Biochemist: What are the two sequences?

Structural biologist: The target, from bacterial DNA topoisomerase IV subunit A, is: MIGLEQKDAPLMIKVAEPKKKLLVASEQGKGFIVTEEEVMAQTKGGKQILNPGKGKARVCVPVEGDHVAVIGTGRKLLVFPLDQIPDMKRGQGVTLQKYKGGTLSDAKTFTLAEGLSWQMGSKVRLEEDMTPWLGNRAGTGKLPPVGFPRSNVFGEV

The starting design, an 88-residue minibinder, is: QKRRPLFVFIGGGRILLIDIQSLNKKGKPITKKQLKRMRKALRKFFKEVGFPSLSDDDDDDDEEEDEKISILYDKTVDFLTKFLEEEQ

Modelled complex:
Amino acid sequence: MIGLEQKDAPLMIKVAEPKKKLLVASEQGKGFIVTEEEVMAQTKGGKQILNPGKGKARVCVPVEGDHVAVIGTGRKLLVFPLDQIPDMKRGQGVTLQKYKGGTLSDAKTFTLAEGLSWQMGSKVRLEEDMTPWLGNRAGTGKLPPVGFPRSNVFGEV
Amino acid sequence: QKRRPLFVFIGGGRILLIDIQSLNKKGKPITKKQLKRMRKALRKFFKEVGFPSLSDDDDDDDEEEDEKISILYDKTVDFLTKFLEEEQ
Repeated sequence: MIGLEQKDAPLMIKVAEPKKKLLVASEQGKGFIVTEEEVMAQTKGGKQILNPGKGKARVCVPVEGDHVAVIGTGRKLLVFPLDQIPDMKRGQGVTLQKYKGGTLSDAKTFTLAEGLSWQMGSKVRLEEDMTPWLGNRAGTGKLPPVGFPRSNVFGEV
Repeated sequence: QKRRPLFVFIGGGRILLIDIQSLNKKGKPITKKQLKRMRKALRKFFKEVGFPSLSDDDDDDDEEEDEKISILYDKTVDFLTKFLEEEQ
């Protein structure tokens, strides 16, 4: 009765697009890219894709564009090229971001030239130039743009 | 007609697939608007029914974990079937 586990609620619900790819990552900030075709299973038990280690799975988002933004609960934002993340069929993945404290909060893929957007209340905010946050995979990052949600998530945009 | 299963990515790193196109009795492709409404309804559904705790301990109860996932799958299919029927 008290054992209902809201922590294990679904992270992402989508209709599969077999030729598309997903970025999956754990709270520890390790992740990889998997094709949606690779995860298509016909069993009720599902398919184990990400090994989250000590933590839980945190991110499962579509791969679009050429870059990824990752943000931790410690409110550090890091942007780096998607080609620094390997394609894998399953596993723990590679370090996307390092944390002094906290865990991975969210990630979003995007096209750098178009800028990064996120939900702010009823509106969408676009930051057209993410170059100041550009770095390499496994970096720590820095404070996000002024006004970025205190929840440290991008939202459904 | 392409079949487009629904992903339900859960905290233990598993992805559950549901073939929502096969649940649509009319056989027509599921529209983007239907998908958006379906996602909202599913999030509410999962909040109400509770999500089973999946242990990452691989001791002697893997079969119990599989049963919990199977029950969740069946409940989700039933919910989606009714949802698609009501979308008429």

Biochemist: Where do they meet?

Structural biologist: The binder's first strand pairs with the target backbone from L11 to A16, and its second with the target loop from K47 to L50. Binder F9 sits among target L11, V24, L50, A57 and C60. The first binder helix covers target I13 and V15, while the second reaches K44 and G45. All structures and binding effects here come from prediction, not measurement.

Biochemist: With that design as parent, what does I10V+L35M+S70N do?

Structural biologist: The modelled interface deteriorates. V10, in the first strand, only grazes the target, as isoleucine does. In the helices, M35 keeps leucine's contact with target V15, and N70 gives up a faint one with K44. Binder R14 also loses its hydrogen bond to the target G45 backbone, but no single substitution can be blamed.

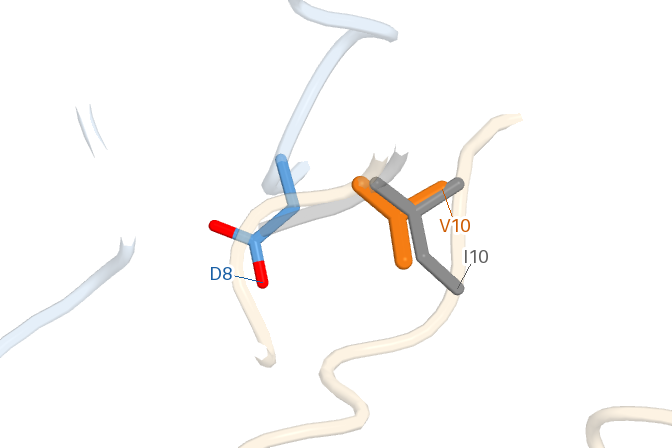
I10V near target D8, with the old side chain gray, the new one orange and target residues blue. Throughout, dashed lines are the polar contacts of just the one model drawn; only those that persist from model to model count as bonds in the text.

Biochemist: And G13Y+R43I?

Structural biologist: It is predicted to destabilize the complex. In the second strand, G13 makes backbone hydrogen bonds with target I49 and L50. Tyrosine pairs with Q48 instead and lies against P52, while binder G11 and G12 lose their backbone bonds, suggesting that the ring displaces the turn. In the first helix, I43 also forfeits a salt bridge to target E156.

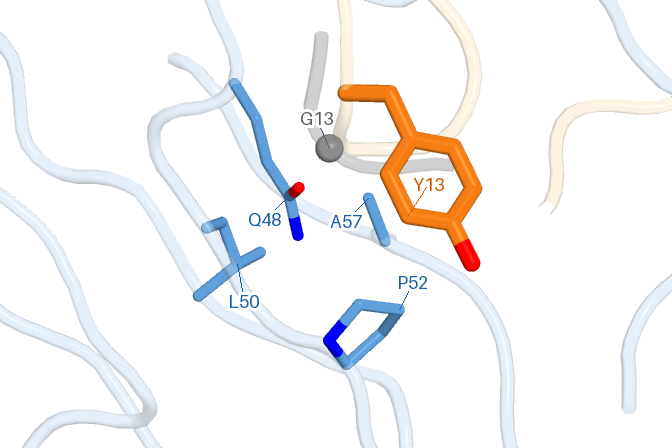
G13Y with target Q48, L50, P52 and A57.

Biochemist: What about P52K, in a loop?

Structural biologist: Predicted affinity is about the same. Proline only brushes the target, whereas lysine forms backbone bonds with target L4 and Q6. Other contacts appear around target K7 to A9, but packing on K14 and L50 is lost, so gains and losses may cancel. The parent stays.

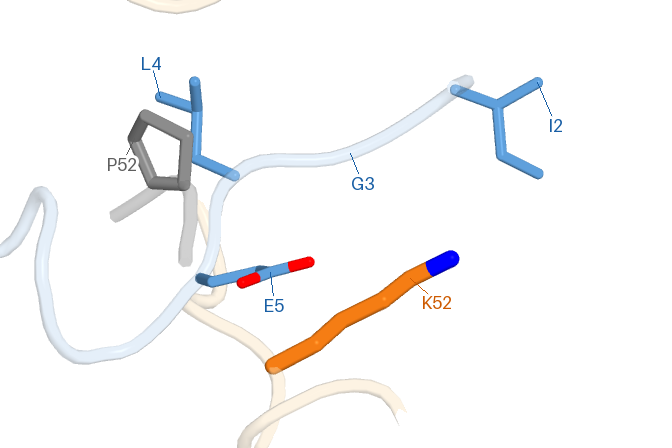
P52K beside target I2, G3, L4 and E5, with the old binder laid onto the new pose.

Biochemist: How does P5I+L17Q fare, with one substitution in each strand?

Structural biologist: It is predicted to be tolerated, without displacing the parent. I5 reproduces proline's contacts with target A16 and M40. Q17 rests on target M40 and A41 like leucine, and its amide adds hydrogen bonds to the V39 and A41 backbone. Meanwhile, binder L6 and F7 stop packing against target K14.

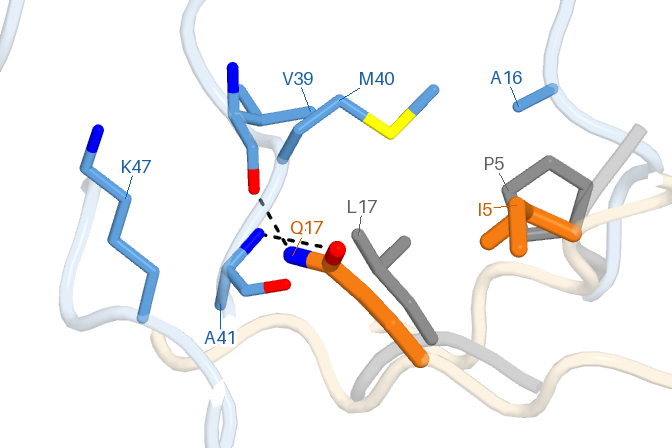
P5I+L17Q with target A16, V39, M40, A41 and K47.

Biochemist: And F7L+G12N+L17Q?

Structural biologist: The modelled interface improves, and this becomes the parent. In the first strand, L7 retains the backbone bond to target K14 and the packing on A16, but sheds the ring's packing on K14, E36 and V39. N12, in the turn, preserves glycine's backbone bond to target Q48, and Q17 adds one from its side chain to the A41 backbone. The three arrive together, so the credit cannot be assigned.

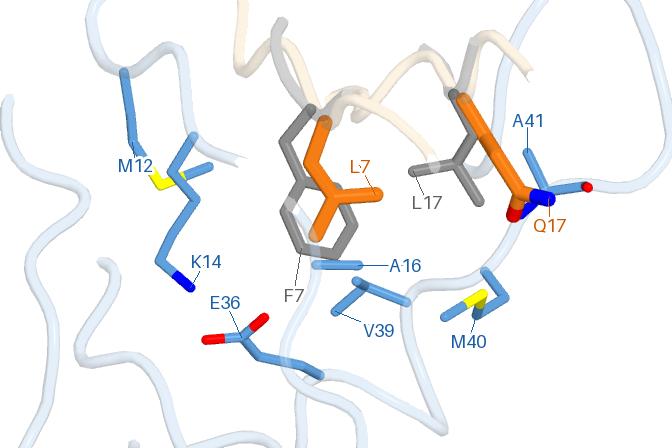
F7L and L17Q with target K14, A16, E36, V39, M40 and A41.

Biochemist: What happens with L7H?

Structural biologist: Predicted affinity is lower. Histidine keeps leucine's contacts with target K14 and A16 and even adds a hydrogen bond to E36. That bond may not repay the cost of taking a polar ring out of water into a largely nonpolar spot.

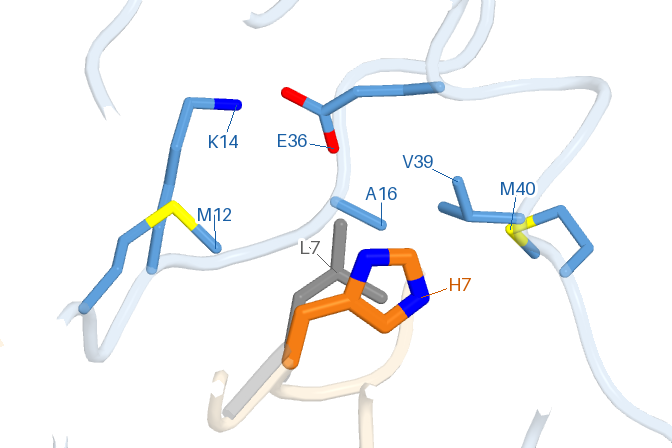
L7H with target M12, K14, A16, E36, V39 and M40.

Biochemist: And L7K+L42R?

Structural biologist: This is predicted to be severely damaging. K7 reaches the backbone of target E36 and V39. In the first helix, R42 still lies on target I13 and adds hydrogen bonds to the P10 and L11 backbone. However, binder P5 and Q17 lose target M40, and binder L6 loses I13. Placing two charges against nonpolar surface probably costs more than the bonds return, though their shares are unknown.

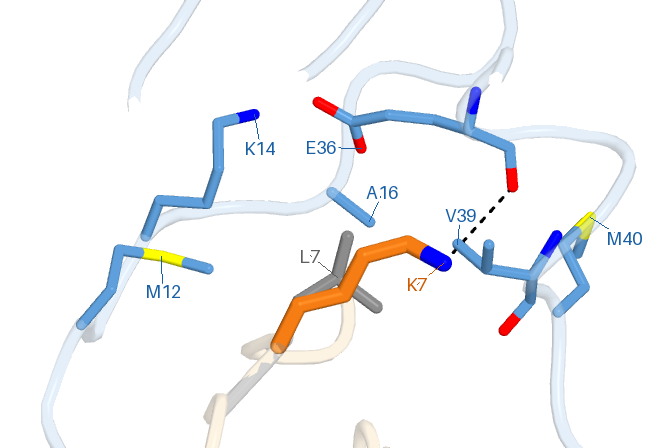
L7K with target M12, K14, A16, E36, V39 and M40.

Biochemist: What does F9V do in the first strand?

Structural biologist: It is expected to hurt. Valine maintains the backbone pairing with target L11 and M12 and still touches C60, but cannot reach V24, L50 or A57. The shorter side chain apparently leaves this hydrophobic pocket underfilled.

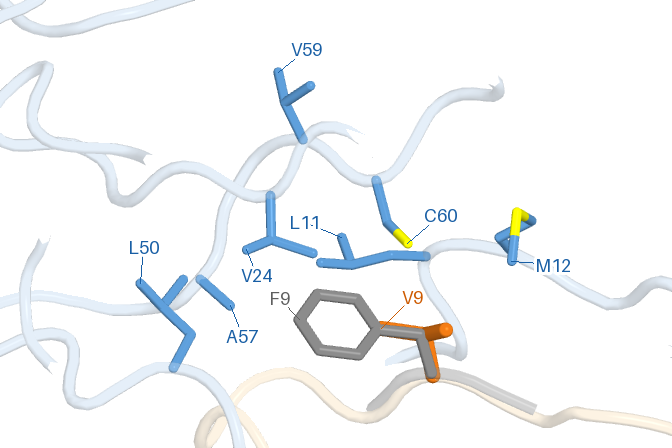
F9V with target L11, M12, V24, L50, A57, V59 and C60.

Biochemist: And L7A?

Structural biologist: The modelled interface deteriorates. The backbone bond to target K14 survives, but the packing on A16 goes, and binder P5 loses target M40. A methyl group seems too small to cover this patch.

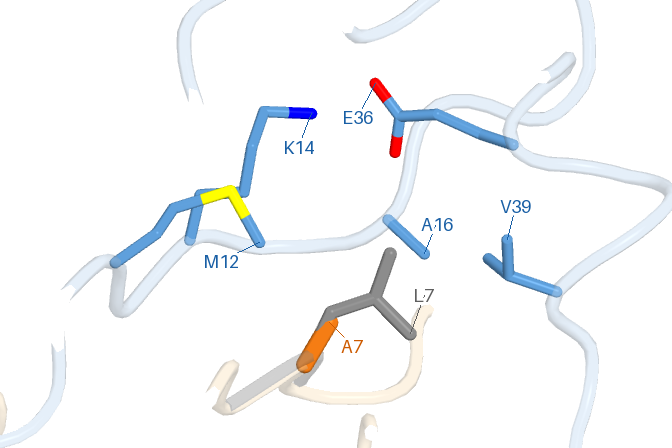
L7A with target M12, K14, A16, E36 and V39.

Biochemist: What about reversing a charge in the first helix, with R43E?

Structural biologist: Predicted affinity is essentially unchanged, and the parent stays. Glutamate loses the salt bridge to target E156 and merely skims I13. The bridge therefore seems to contribute little, as is common for ion pairs exposed to water.

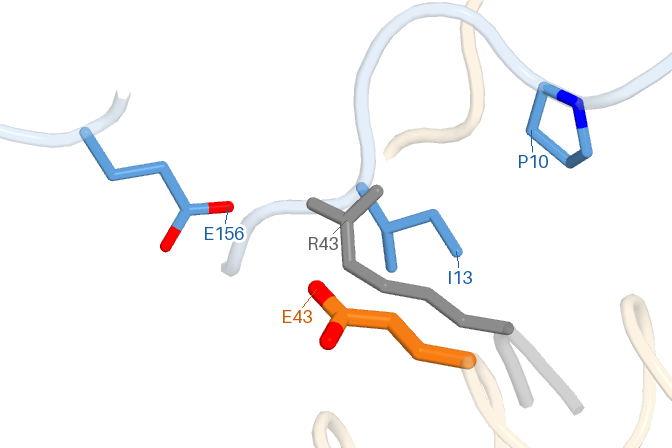
R43E with target P10, I13 and E156.

Biochemist: How does G11V+I69N come out?

Structural biologist: It is predicted to destabilize the complex greatly. At the turn, V11 swaps glycine's backbone bond with target A57 for contact with P10, and binder P5, L6 and F9 each lose some packing. In the second helix, N69 stays on target G45 and adds a hydrogen bond. A branched residue may be unable to adopt glycine's turn geometry, although this pair does not isolate that effect.

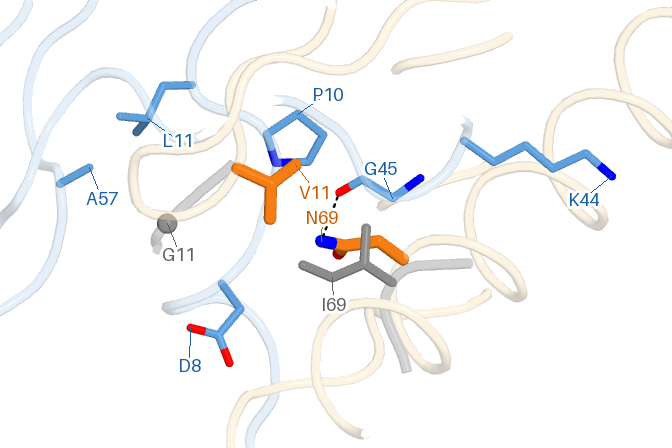
G11V+I69N with target D8, P10, L11, K44, G45 and A57.

Biochemist: And F9I+G13M?

Structural biologist: Predicted affinity is far lower. Like valine, I9 falls short of target V24, L50 and A57. M13 reaches into that pocket, touching V24, I49, L50 and C60, but glycine's backbone bonds to I49 and L50 disappear. So do the bonds from binder G11 to target A57 and from binder N12 and R14 to target Q48. Refilling the pocket from the second strand seems to disrupt the backbone pairing.

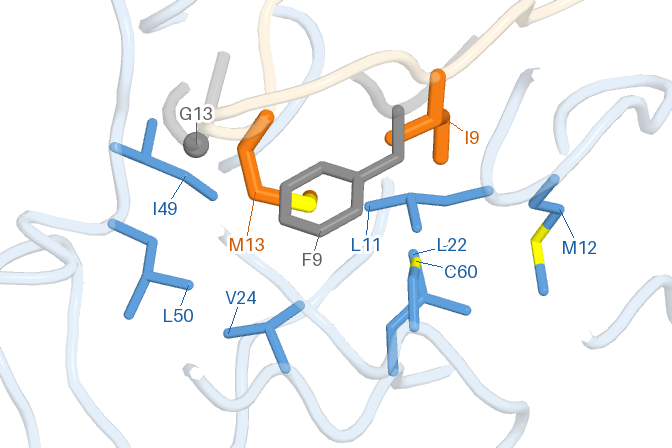
F9I+G13M with target L11, M12, V24, I49, L50 and C60.

Biochemist: What about V8I, in the first strand?

Structural biologist: It is predicted to be advantageous and is carried forward. In the parent, valine rests on target I13, while isoleucine touches both I13 and P10. The extra carbon plausibly covers more nonpolar surface while keeping the branched shape that suits a strand.

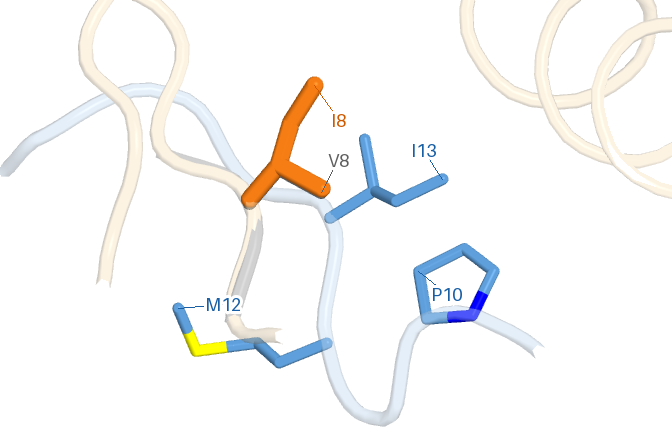
V8I with target P10, M12 and I13.

Biochemist: And Q17F?

Structural biologist: That is expected to hurt. The ring lies on target M40 and A41 but cannot make glutamine's hydrogen bond to the A41 backbone. Binder L7 gains target V39, while binder P5 loses M40. Bulk may matter as well as the lost bond, since the earlier variant replacing leucine with glutamine shows no clear gain.

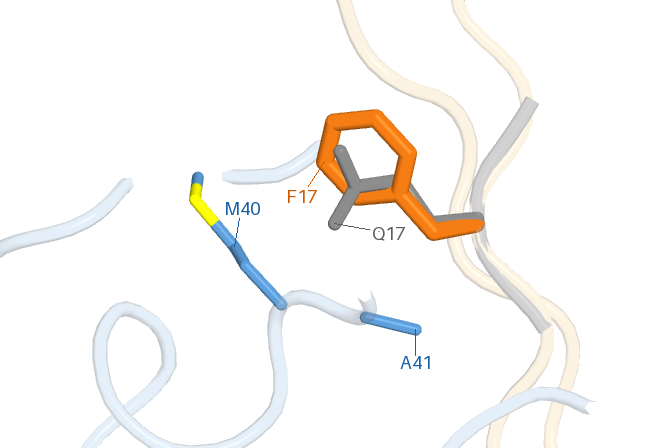
Q17F with target M40 and A41.

Biochemist: What does P5I+L54F do?

Structural biologist: It is predicted to stabilize the complex, giving a new parent. I5 keeps the backbone bond to target A16 and the packing on M40, though not the packing on A16. F54, in a loop, only skirts target D8 and K56. Binder L7 gains target V39 as L6 loses V15. These small shifts do not clearly explain the result, and neither substitution appears alone.

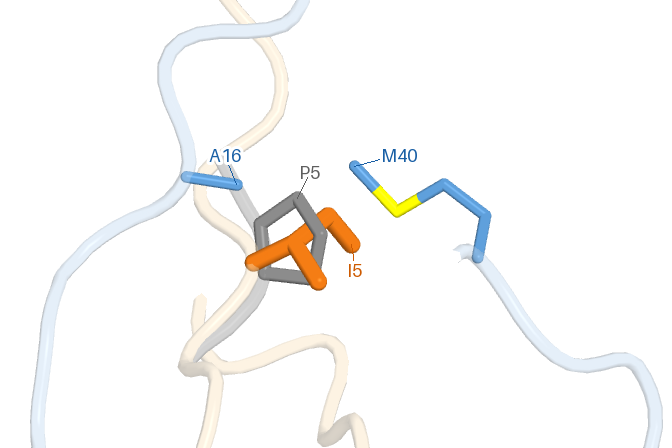
P5I with target A16 and M40.

Biochemist: And R39P, within the first helix?

Structural biologist: Predicted affinity is higher, so this variant becomes the parent. Proline stays against target I13 but loses arginine's hydrogen bond to that residue's backbone. The contacts do not account for the gain, especially as proline usually strains a helix.

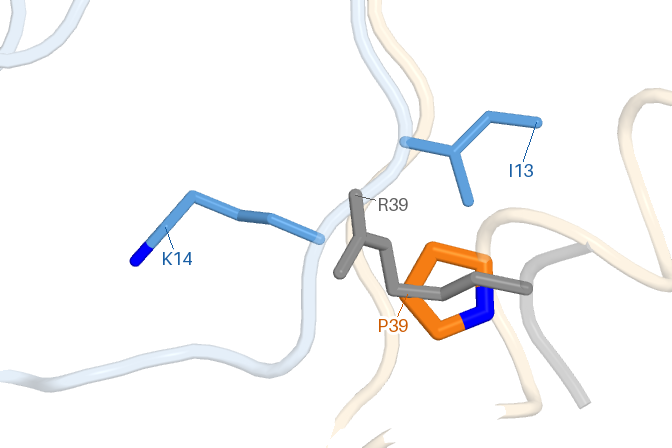
R39P with target I13 and K14.

Biochemist: What about L7P?

Structural biologist: The modelled interface deteriorates sharply. Proline touches target M12, K14 and A16, but loses V39 and the backbone bond to K14 that every other residue tried here keeps. It has no amide hydrogen to donate, which probably breaks the strand pairing.

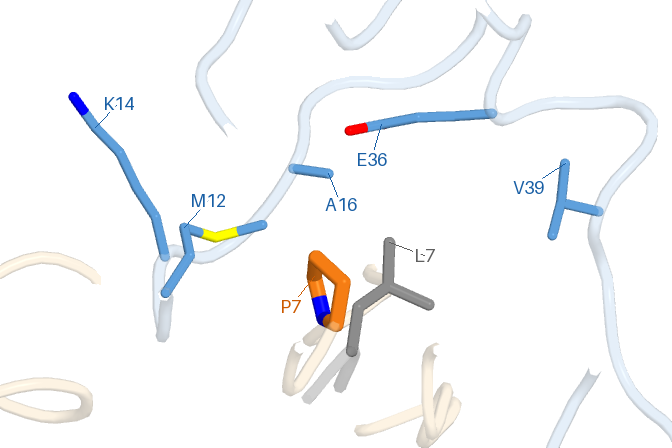
L7P with target M12, K14, A16, E36 and V39.

Biochemist: And R3K, in the loop before the first strand?

Structural biologist: It is predicted to be tolerated, with no real change, and is not kept. Arginine has only a glancing contact with target Q42, and lysine has no lasting one, so little seems to be at stake.

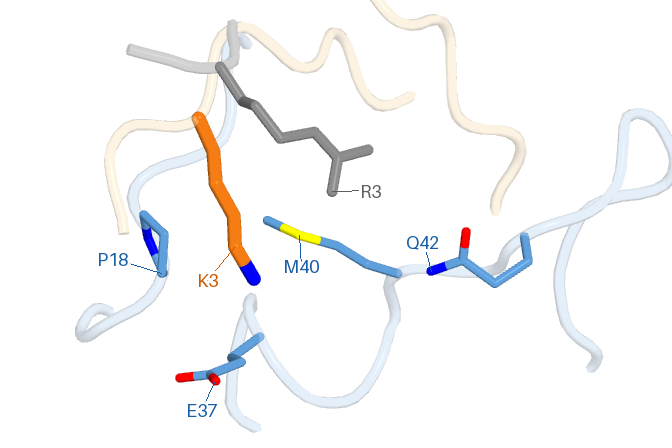
R3K with target P18, E37, M40 and Q42.

Biochemist: Which design is best overall?

Structural biologist: The one carrying P5I+F7L+V8I+G12N+L17Q+R39P+L54F. Its modelled interface is far better than the starting one and is predicted with confidence. Its sequence is: QKRRILLIFIGNGRILQIDIQSLNKKGKPITKKQLKRMPKALRKFFKEVGFPSFSDDDDDDDEEEDEKISILYDKTVDFLTKFLEEEQ

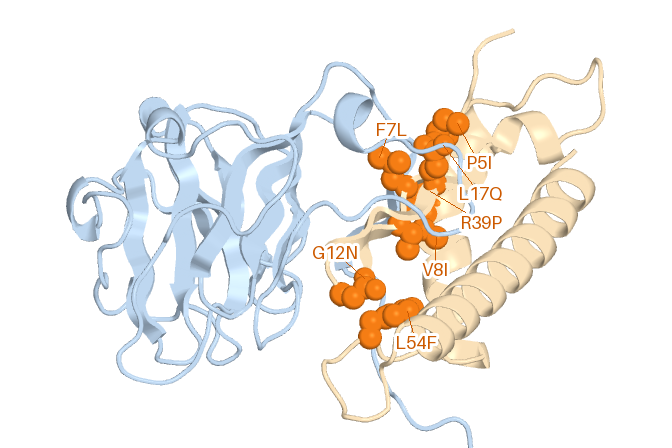
The final complex, with the target pale blue, the binder pale orange and side chains that differ from the start as orange spheres.

Biochemist: So what does this target want from a binder?

Structural biologist: The predictions favor two strands with intact backbone pairing, one along target L11 to A16 and the other along K47 to L50. At binder position 9, they favor phenylalanine filling the pocket around target V24, L50 and C60. Position 7 needs a free backbone amide and does well with leucine, a medium-sized nonpolar side chain, against target A16 and V39. Isoleucine suits position 8 over target I13, and glutamine suits position 17 beside the A41 backbone. Binder L35, L42 and F46 supply nonpolar cover for target V15, I13 and P10, while the charge at position 43 matters little.

They argue against proline, alanine or polar residues at position 7, smaller branched residues at 9 and an aromatic ring at 17. Glycines 11 and 13 and leucine 42 look best left alone, although that evidence comes from combined substitutions. An added hydrogen bond is not enough when it costs nonpolar packing or backbone pairing.